# Design review: a minibinder for UPF0301 protein ACJ67_05070

The binder covers a surface of the Methylophilaceae UPF0301 protein ACJ67_05070 that centres on a loop, flanked by largely hydrophobic strands and by further loops and helical segments. The 78-residue minibinder meets it mainly through two helices and its first strand.

Target sequence: MTEKLSLNTEETRLNLTGQILIAMPALEDPYFSKSVILICNHDQDGAMGMILNHPLQLNVGDLFEQLDMECHVPQQQERQVHFGGPVQVERGFVLHTPATEFNTTLDLSEGLAMTSSKDILEAAARDEAPQDMFIALGYTGWSAGQLEEEIQANTWLTLPLADDQQLHKLIFRLPNDDKLTWAMQQLGVDFATLSEVAGHA

Starting binder: GKHSKKFREFLKGTGASYRARFFRSEDGKGWIVEIFTFRVNGDEEELVDTEEKEFDTAEEMRKFVLARALKAVKDHFN

A model of the two together, with the target as the first chain:
Amino acid sequence: MTEKLSLNTEETRLNLTGQILIAMPALEDPYFSKSVILICNHDQDGAMGMILNHPLQLNVGDLFEQLDMECHVPQQQERQVHFGGPVQVERGFVLHTPATEFNTTLDLSEGLAMTSSKDILEAAARDEAPQDMFIALGYTGWSAGQLEEEIQANTWLTLPLADDQQLHKLIFRLPNDDKLTWAMQQLGVDFATLSEVAGHA
Amino acid sequence: GKHSKKFREFLKGTGASYRARFFRSEDGKGWIVEIFTFRVNGDEEELVDTEEKEFDTAEEMRKFVLARALKAVKDHFN
Repeated sequence: MTEKLSLNTEETRLNLTGQILIAMPALEDPYFSKSVILICNHDQDGAMGMILNHPLQLNVGDLFEQLDMECHVPQQQERQVHFGGPVQVERGFVLHTPATEFNTTLDLSEGLAMTSSKDILEAAARDEAPQDMFIALGYTGWSAGQLEEEIQANTWLTLPLADDQQLHKLIFRLPNDDKLTWAMQQLGVDFATLSEVAGHA
Repeated sequence: GKHSKKFREFLKGTGASYRARFFRSEDGKGWIVEIFTFRVNGDEEELVDTEEKEFDTAEEMRKFVLARALKAVKDHFN
């Protein structure tokens, strides 16, 4: 028994970076219930993700007003702002297709970047921003081992999307209300079935 | 790894930084929110304030969190 505890955690550690989490029906949290989350990073120190399907009751035009930015482009003003999670709710995080460098940008993959500097909003106000943008306030964080424990507790389903076109569809093109159903369809399940089997490993 | 380090640097805040925690109320029908305010200086964070509020519904709680986030956004850039 004790000899089996010689763990090699670095080689066997679960890494969900780039995968989609789908909230199981039993999750009653006010922010995570029925959520679809992109995992932006997952390592031995924890994880970071962005909720994709929970809009706030405001749009980018409201952010322009808060930041004293002029914008005369209605399409940019009408963009929805999302709740990305409860951490650093004072910061905007923009998922976008790679384009012009911005002051604070991190490449997540060949086809996806994240910017948290004000200049991307200034670019949007001038109609010079990347064509595809997903704008959120805050992010979702997991401490070391926490996401792994939640997976083992059946809090989340995981969905690997290897195709950038499917990922871009989920992030940028699908209406928020369709994102959960679409993600579950990629796995071949529906929400009613999950409610009946909640608690299965 | 090196990508993980870049990711952690990307997430570092400056000035005031806010985190929220959420609980069900003891009767299971409402929500409690704790909002922690940190002063950030490079790699160091100092907790400088804690606020706790209770709400009867998730909708009321979400409105509160949104209002606080918008104020924080404005203060962050002013």

All structures and outcomes here are computed predictions, with nothing measured in a lab. Each mutant is compared with its parent, the best design so far, and mutations always refer to the binder.

## The loop after helix 1, and helix 2

My read on K12I with L70M is a probable loss in predicted affinity. In the parent, binder Lys12 grazes target Gln88 and Arg91, while binder Leu70 rests on target Leu58. The mutant cannot be placed reliably on the target, so contacts do not explain the loss.

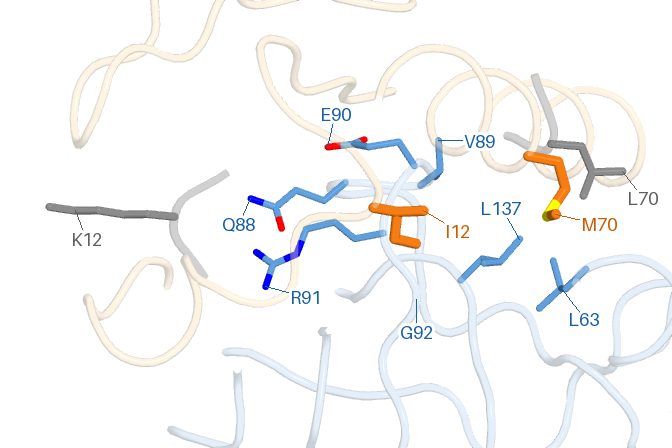
K12I and L70M laid onto the parent's pose near target Leu63, Gln88 and Arg91, with old side chains gray, new ones orange and target residues blue. Only one of the repeated predictions is pictured each time, with dashes for its possible hydrogen bonds; the text goes by what most predictions agree on, which may be fewer bonds.

F77Y pushes predicted binding sharply upward. In helix 2, Phe77 lies against target Leu67 and Lys118. Tyr77 instead sits among target Arg91, Ser117 and Lys118 and hydrogen-bonds to the backbone of Gly92 and Ser116. The added hydroxyl probably anchors the ring by satisfying those backbone groups. This mutant becomes the parent.

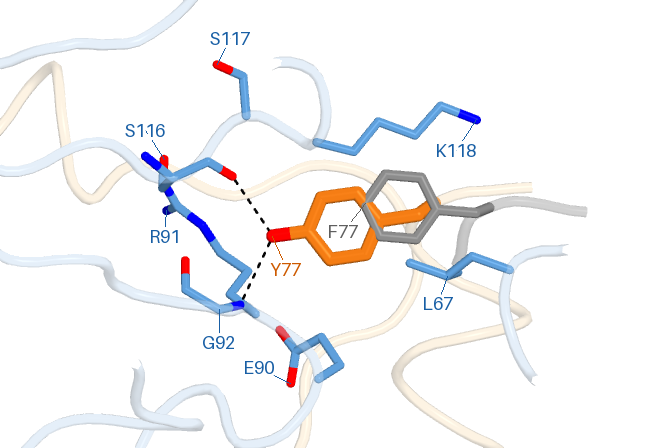
F77Y with target Leu67, Arg91, Gly92, Ser116 and Lys118.

## Aromatic positions across the interface

For F10W, W31M and H76N together, the computed call is much weaker binding. In helix 1, Trp10 keeps most of the phenylalanine's neighbours, including target Phe93, Leu106 and Met114, and adds a hydrogen bond to the Thr104 backbone. Binder Met31 still meets target Pro30, but Asn76 loses the histidine's contact with target Arg91, as does binder Tyr77. Crowding at position 10 or a loosened helix 2 could be responsible.

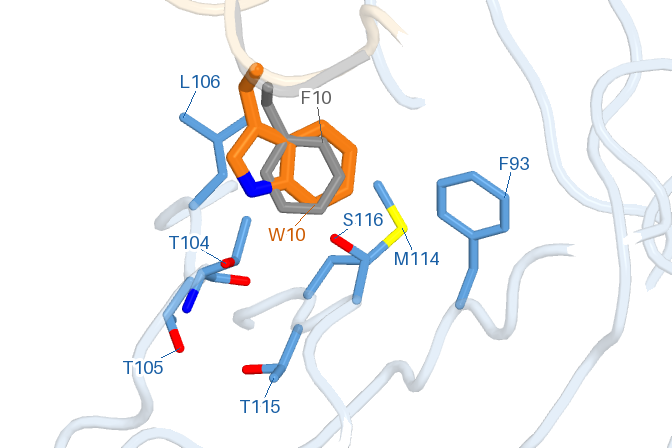
F10W among target Phe93, Thr104, Leu106 and Met114.

There is reason to expect that K12E with F22S makes binding weaker. Binder position 12 only brushes target Arg91 with either charge. In strand 1, Phe22 spans target Pro30, Tyr31 and Phe83, whereas serine reaches only Tyr31. Lost hydrophobic coverage plausibly outweighs a new backbone hydrogen bond there, although F22S is not isolated.

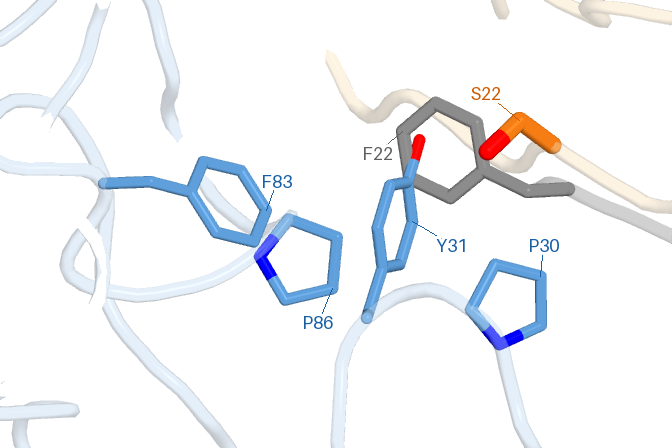
F22S beside target Pro30, Tyr31, Phe83 and Pro86.

Predicted binding for the F22S and Y77R mutant seems far weaker than the parent's. Ser22 again retains only target Tyr31. Arg77 touches target Leu67 and forms a salt bridge with Asp68, but gives up the hydrogen bonds to Gly92 and Ser116. The charge pair apparently cannot make up for losing both rings.

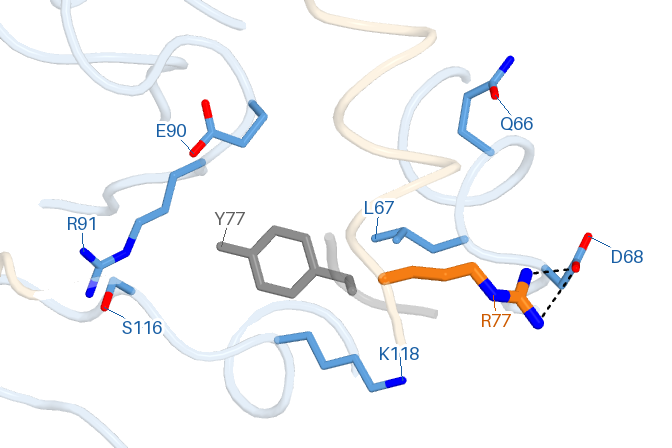
Y77R with target Leu67, Asp68, Ser116 and Lys118.

I read F10W, A72K and H76Y as a large loss in predicted affinity. Trp10 again bonds to the target Thr104 backbone, Lys72 stays against target Glu90, and Tyr76 adds a hydrogen bond to target Arg91. Binder Ser17 loses its bond to Glu90, but the contacts hardly explain so large a drop. Both tryptophan mutants fare badly, which suggests a size limit at position 10 without proving one.

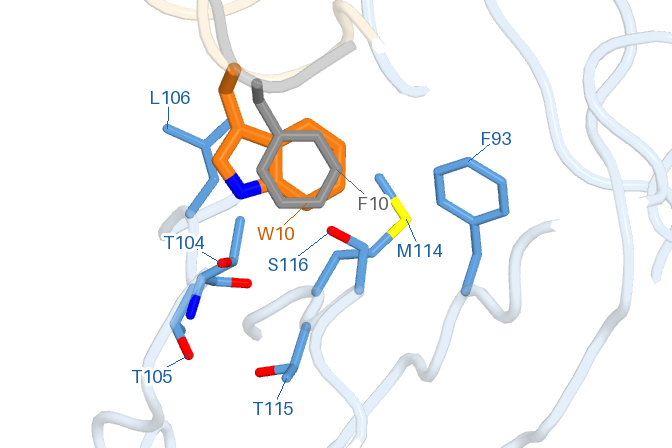
F10W in this mutant, with target Phe93, Thr104, Thr105 and Leu106.

## Charged and polar contacts

F7E pushes modelled binding downward. In helix 1, Phe7 covers target Cys40, Asn41, Met48, Leu106, Leu108 and Met114. Glutamate hydrogen-bonds to Asn41 and still touches Leu106, but leaves the rest and sits near target Asp43. Charge repulsion and a poor match to this mostly nonpolar patch are likely causes.

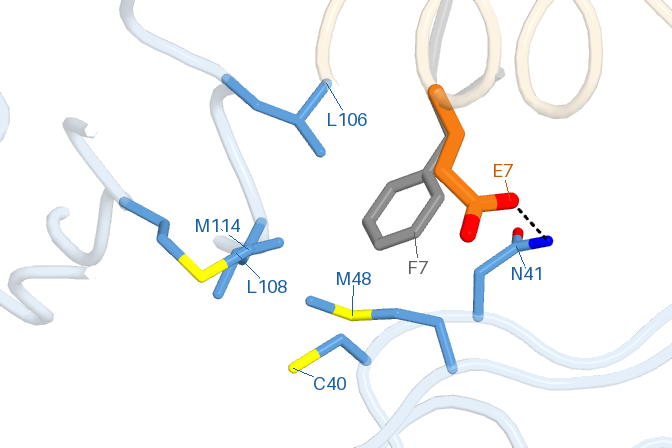
F7E against target Asn41, Met48, Leu106 and Leu108.

The computed call on Y77E is binding greatly weakened relative to the parent. Glu77 touches target Leu67 and forms a salt bridge with Lys118, but the bonds to Gly92 and Ser116 disappear. With no other mutation involved, this suggests that the ring and hydroxyl matter more here than a complementary charge.

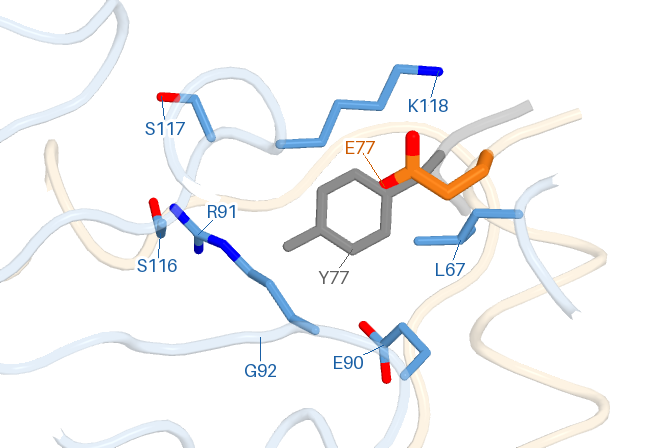
Y77E with target Leu67, Gly92, Ser116 and Lys118.

K6Y with S17R can be expected to weaken binding. Binder position 6 stays at the fringe of target Leu106. In strand 1, Ser17 hydrogen-bonds to target Glu90, while arginine lies against Gln88 and forms no salt bridge with that acid. The lost bond may contribute, as may reduced contact between binder Tyr77 and target Arg91 and Lys118.

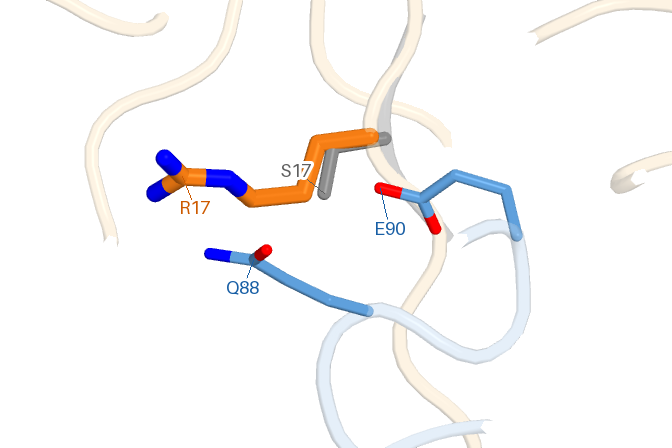
S17R beside target Gln88 and Glu90.

## Strand 1 and the target's central loop

Predicted binding for A16I with A20L seems stronger than the parent's. Binder position 16 only skims target Glu90 before and after. Leu20 keeps the alanine's main-chain hydrogen bond with target Pro86 and adds nonpolar contact with Pro86 and Val89. That makes A20L the likelier contributor, though neither is tested alone. Both mutations are carried forward.

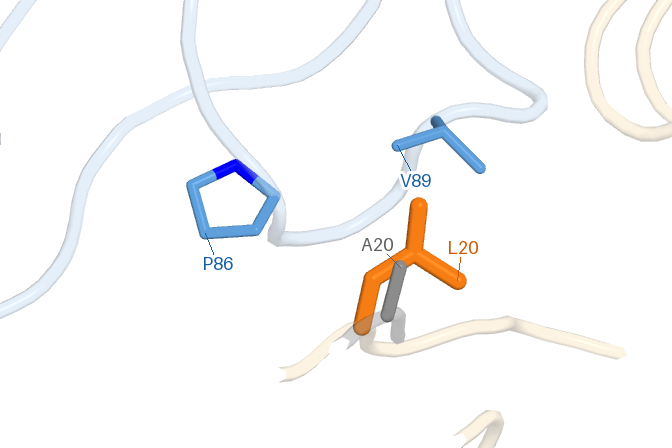
A20L next to target Pro86 and Val89.

My read on Y18N with L70F is probably no real difference in predicted affinity. Asn18 preserves the backbone bonds to target Gln88 and Glu90, trading ring contact with Glu90 for a hydrogen bond. Phe70 keeps target Leu58 and Gln66 and also reaches Asp62 and Leu63. The wider contact brings no net gain, and the parent stays.

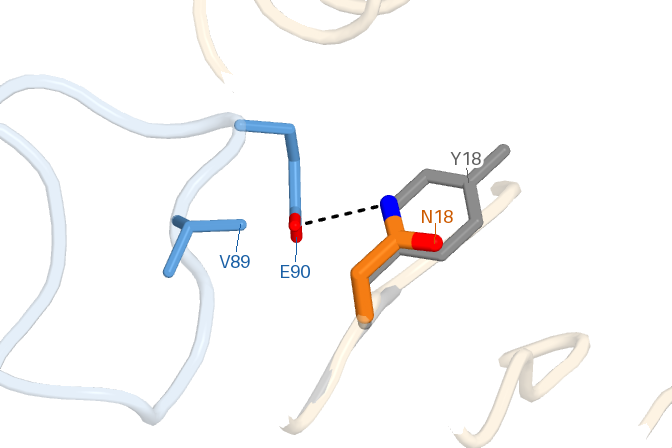
Y18N alongside target Val89 and Glu90.

## The faces of the two helices

Basically, R8A moves predicted binding nowhere. Arg8 in helix 1 forms a salt bridge with target Asp45, while alanine has no consistent partner. The bridge appears dispensable, perhaps because water competes well for both charges. The parent keeps Arg8.

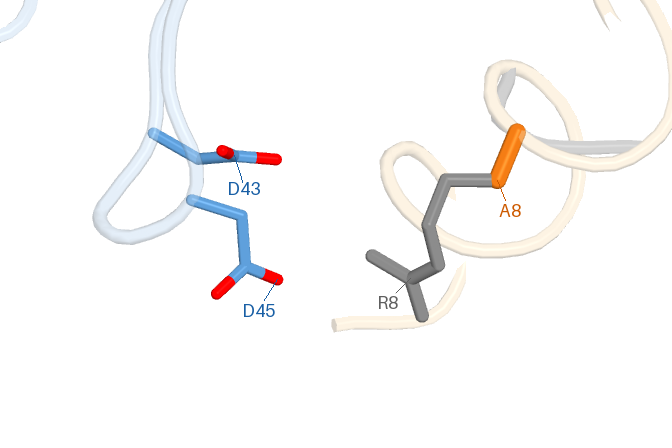
R8A near target Asp43 and Asp45.

For L11K, W31I and H76R, the computed call is weakened binding. Lys11 retains the leucine's contacts with target Met48 and Tyr139, but loses Phe93 and a backbone bond to Arg91. Ile31 still meets target Pro30, and Arg76 brings a positive charge close to target Arg91. Either that repulsion or a lysine in nonpolar surroundings could explain the loss.

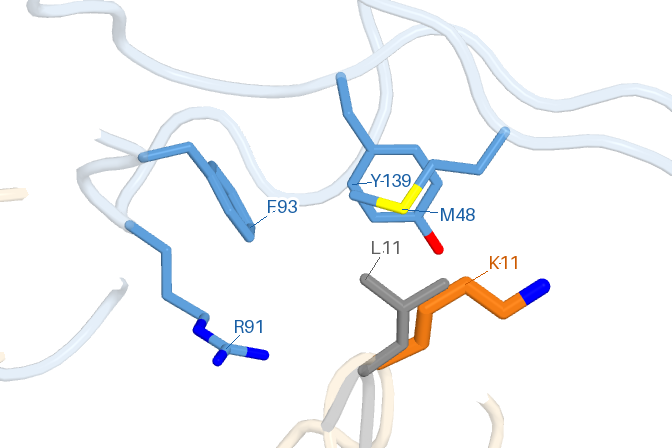
L11K among target Met48, Arg91, Phe93 and Tyr139.

There is reason to expect weaker binding from F7A with Y77F. Ala7 touches only target Asn41, leaving the hydrophobic patch. Phe77 returns to target Leu67 and Lys118 without the hydroxyl's hydrogen bonds. Since this reverses the earlier F77Y gain, it probably contributes, while the cost of F7A remains uncertain.

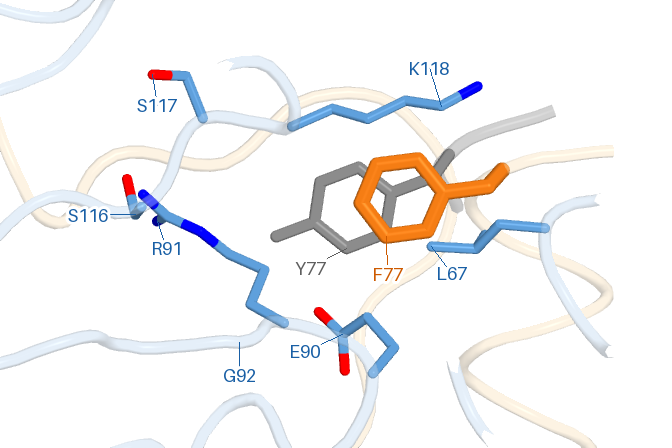
Y77F with target Leu67, Gly92, Ser116 and Lys118.

Modelled binding for F7V, R19T and A69I seems stronger than the parent's. Ala69 scarcely reaches target Val89 and Leu137, whereas isoleucine nestles against both and Phe83. Thr19 keeps the arginine's contact with target Val87. Val7 retains only target Asn41 and Leu106, but binder His3 now engages target Cys40, Asn41 and Leu108. Better filling beneath helix 2, with His3 offsetting the smaller valine, is a plausible reading. All three mutations pass into the parent.

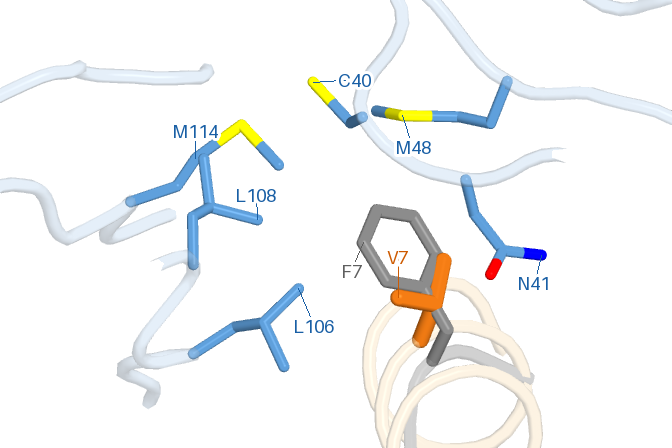
F7V against target Cys40, Asn41, Leu106 and Leu108.

I read I16Y, M61H and L66F as a probable loss in predicted affinity. Tyr16 remains peripheral to target Glu90, and binder Phe66 keeps the leucine's contacts with target Leu56, Gln57 and Leu58. His61 gains a hydrogen bond to target Tyr31 but loses the methionine's contact with Pro30. Binder Leu70 also leaves target Leu58, possibly displaced by the larger ring. No single cause is isolated.

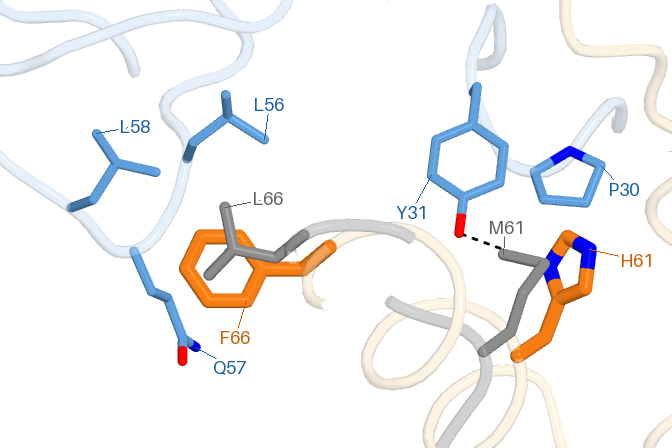
L66F and M61H with target Pro30, Tyr31, Leu56, Gln57 and Leu58.

## The whole interface

The best design carries F7V, A16I, R19T, A20L, A69I and F77Y. It ranks far above the start, and its interface is predicted with confidence.

Final binder: GKHSKKVREFLKGTGISYTLRFFRSEDGKGWIVEIFTFRVNGDEEELVDTEEKEFDTAEEMRKFVLARILKAVKDHYN

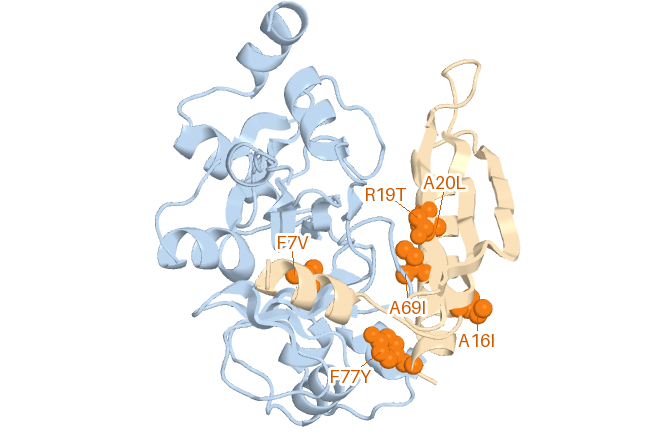
The final complex, with the target pale blue, the binder pale orange and side chains that differ from the start as orange spheres.

The predictions most clearly favor tyrosine at binder position 77, bonded to the backbone of target Gly92 and Ser116. They also favor aliphatic side chains around target Val89, supplied by Leu20 and Ile69, although both arrive with other mutations. Binder strand 1 holds the central loop through backbone bonds at positions 18 and 20 and a small polar Ser17. Binder Phe10, Leu11 and Phe22 cover hydrophobic patches and look worth keeping, on the evidence of combined mutants.

Binder position 8 can do without its charge, and position 7 accepts phenylalanine or, in the final context, valine. The predictions disfavor glutamate at 7 and every tested replacement for Tyr77. Less certainly, they argue against tryptophan at 10, serine at 22, and positive charge at 11, 17 or 76.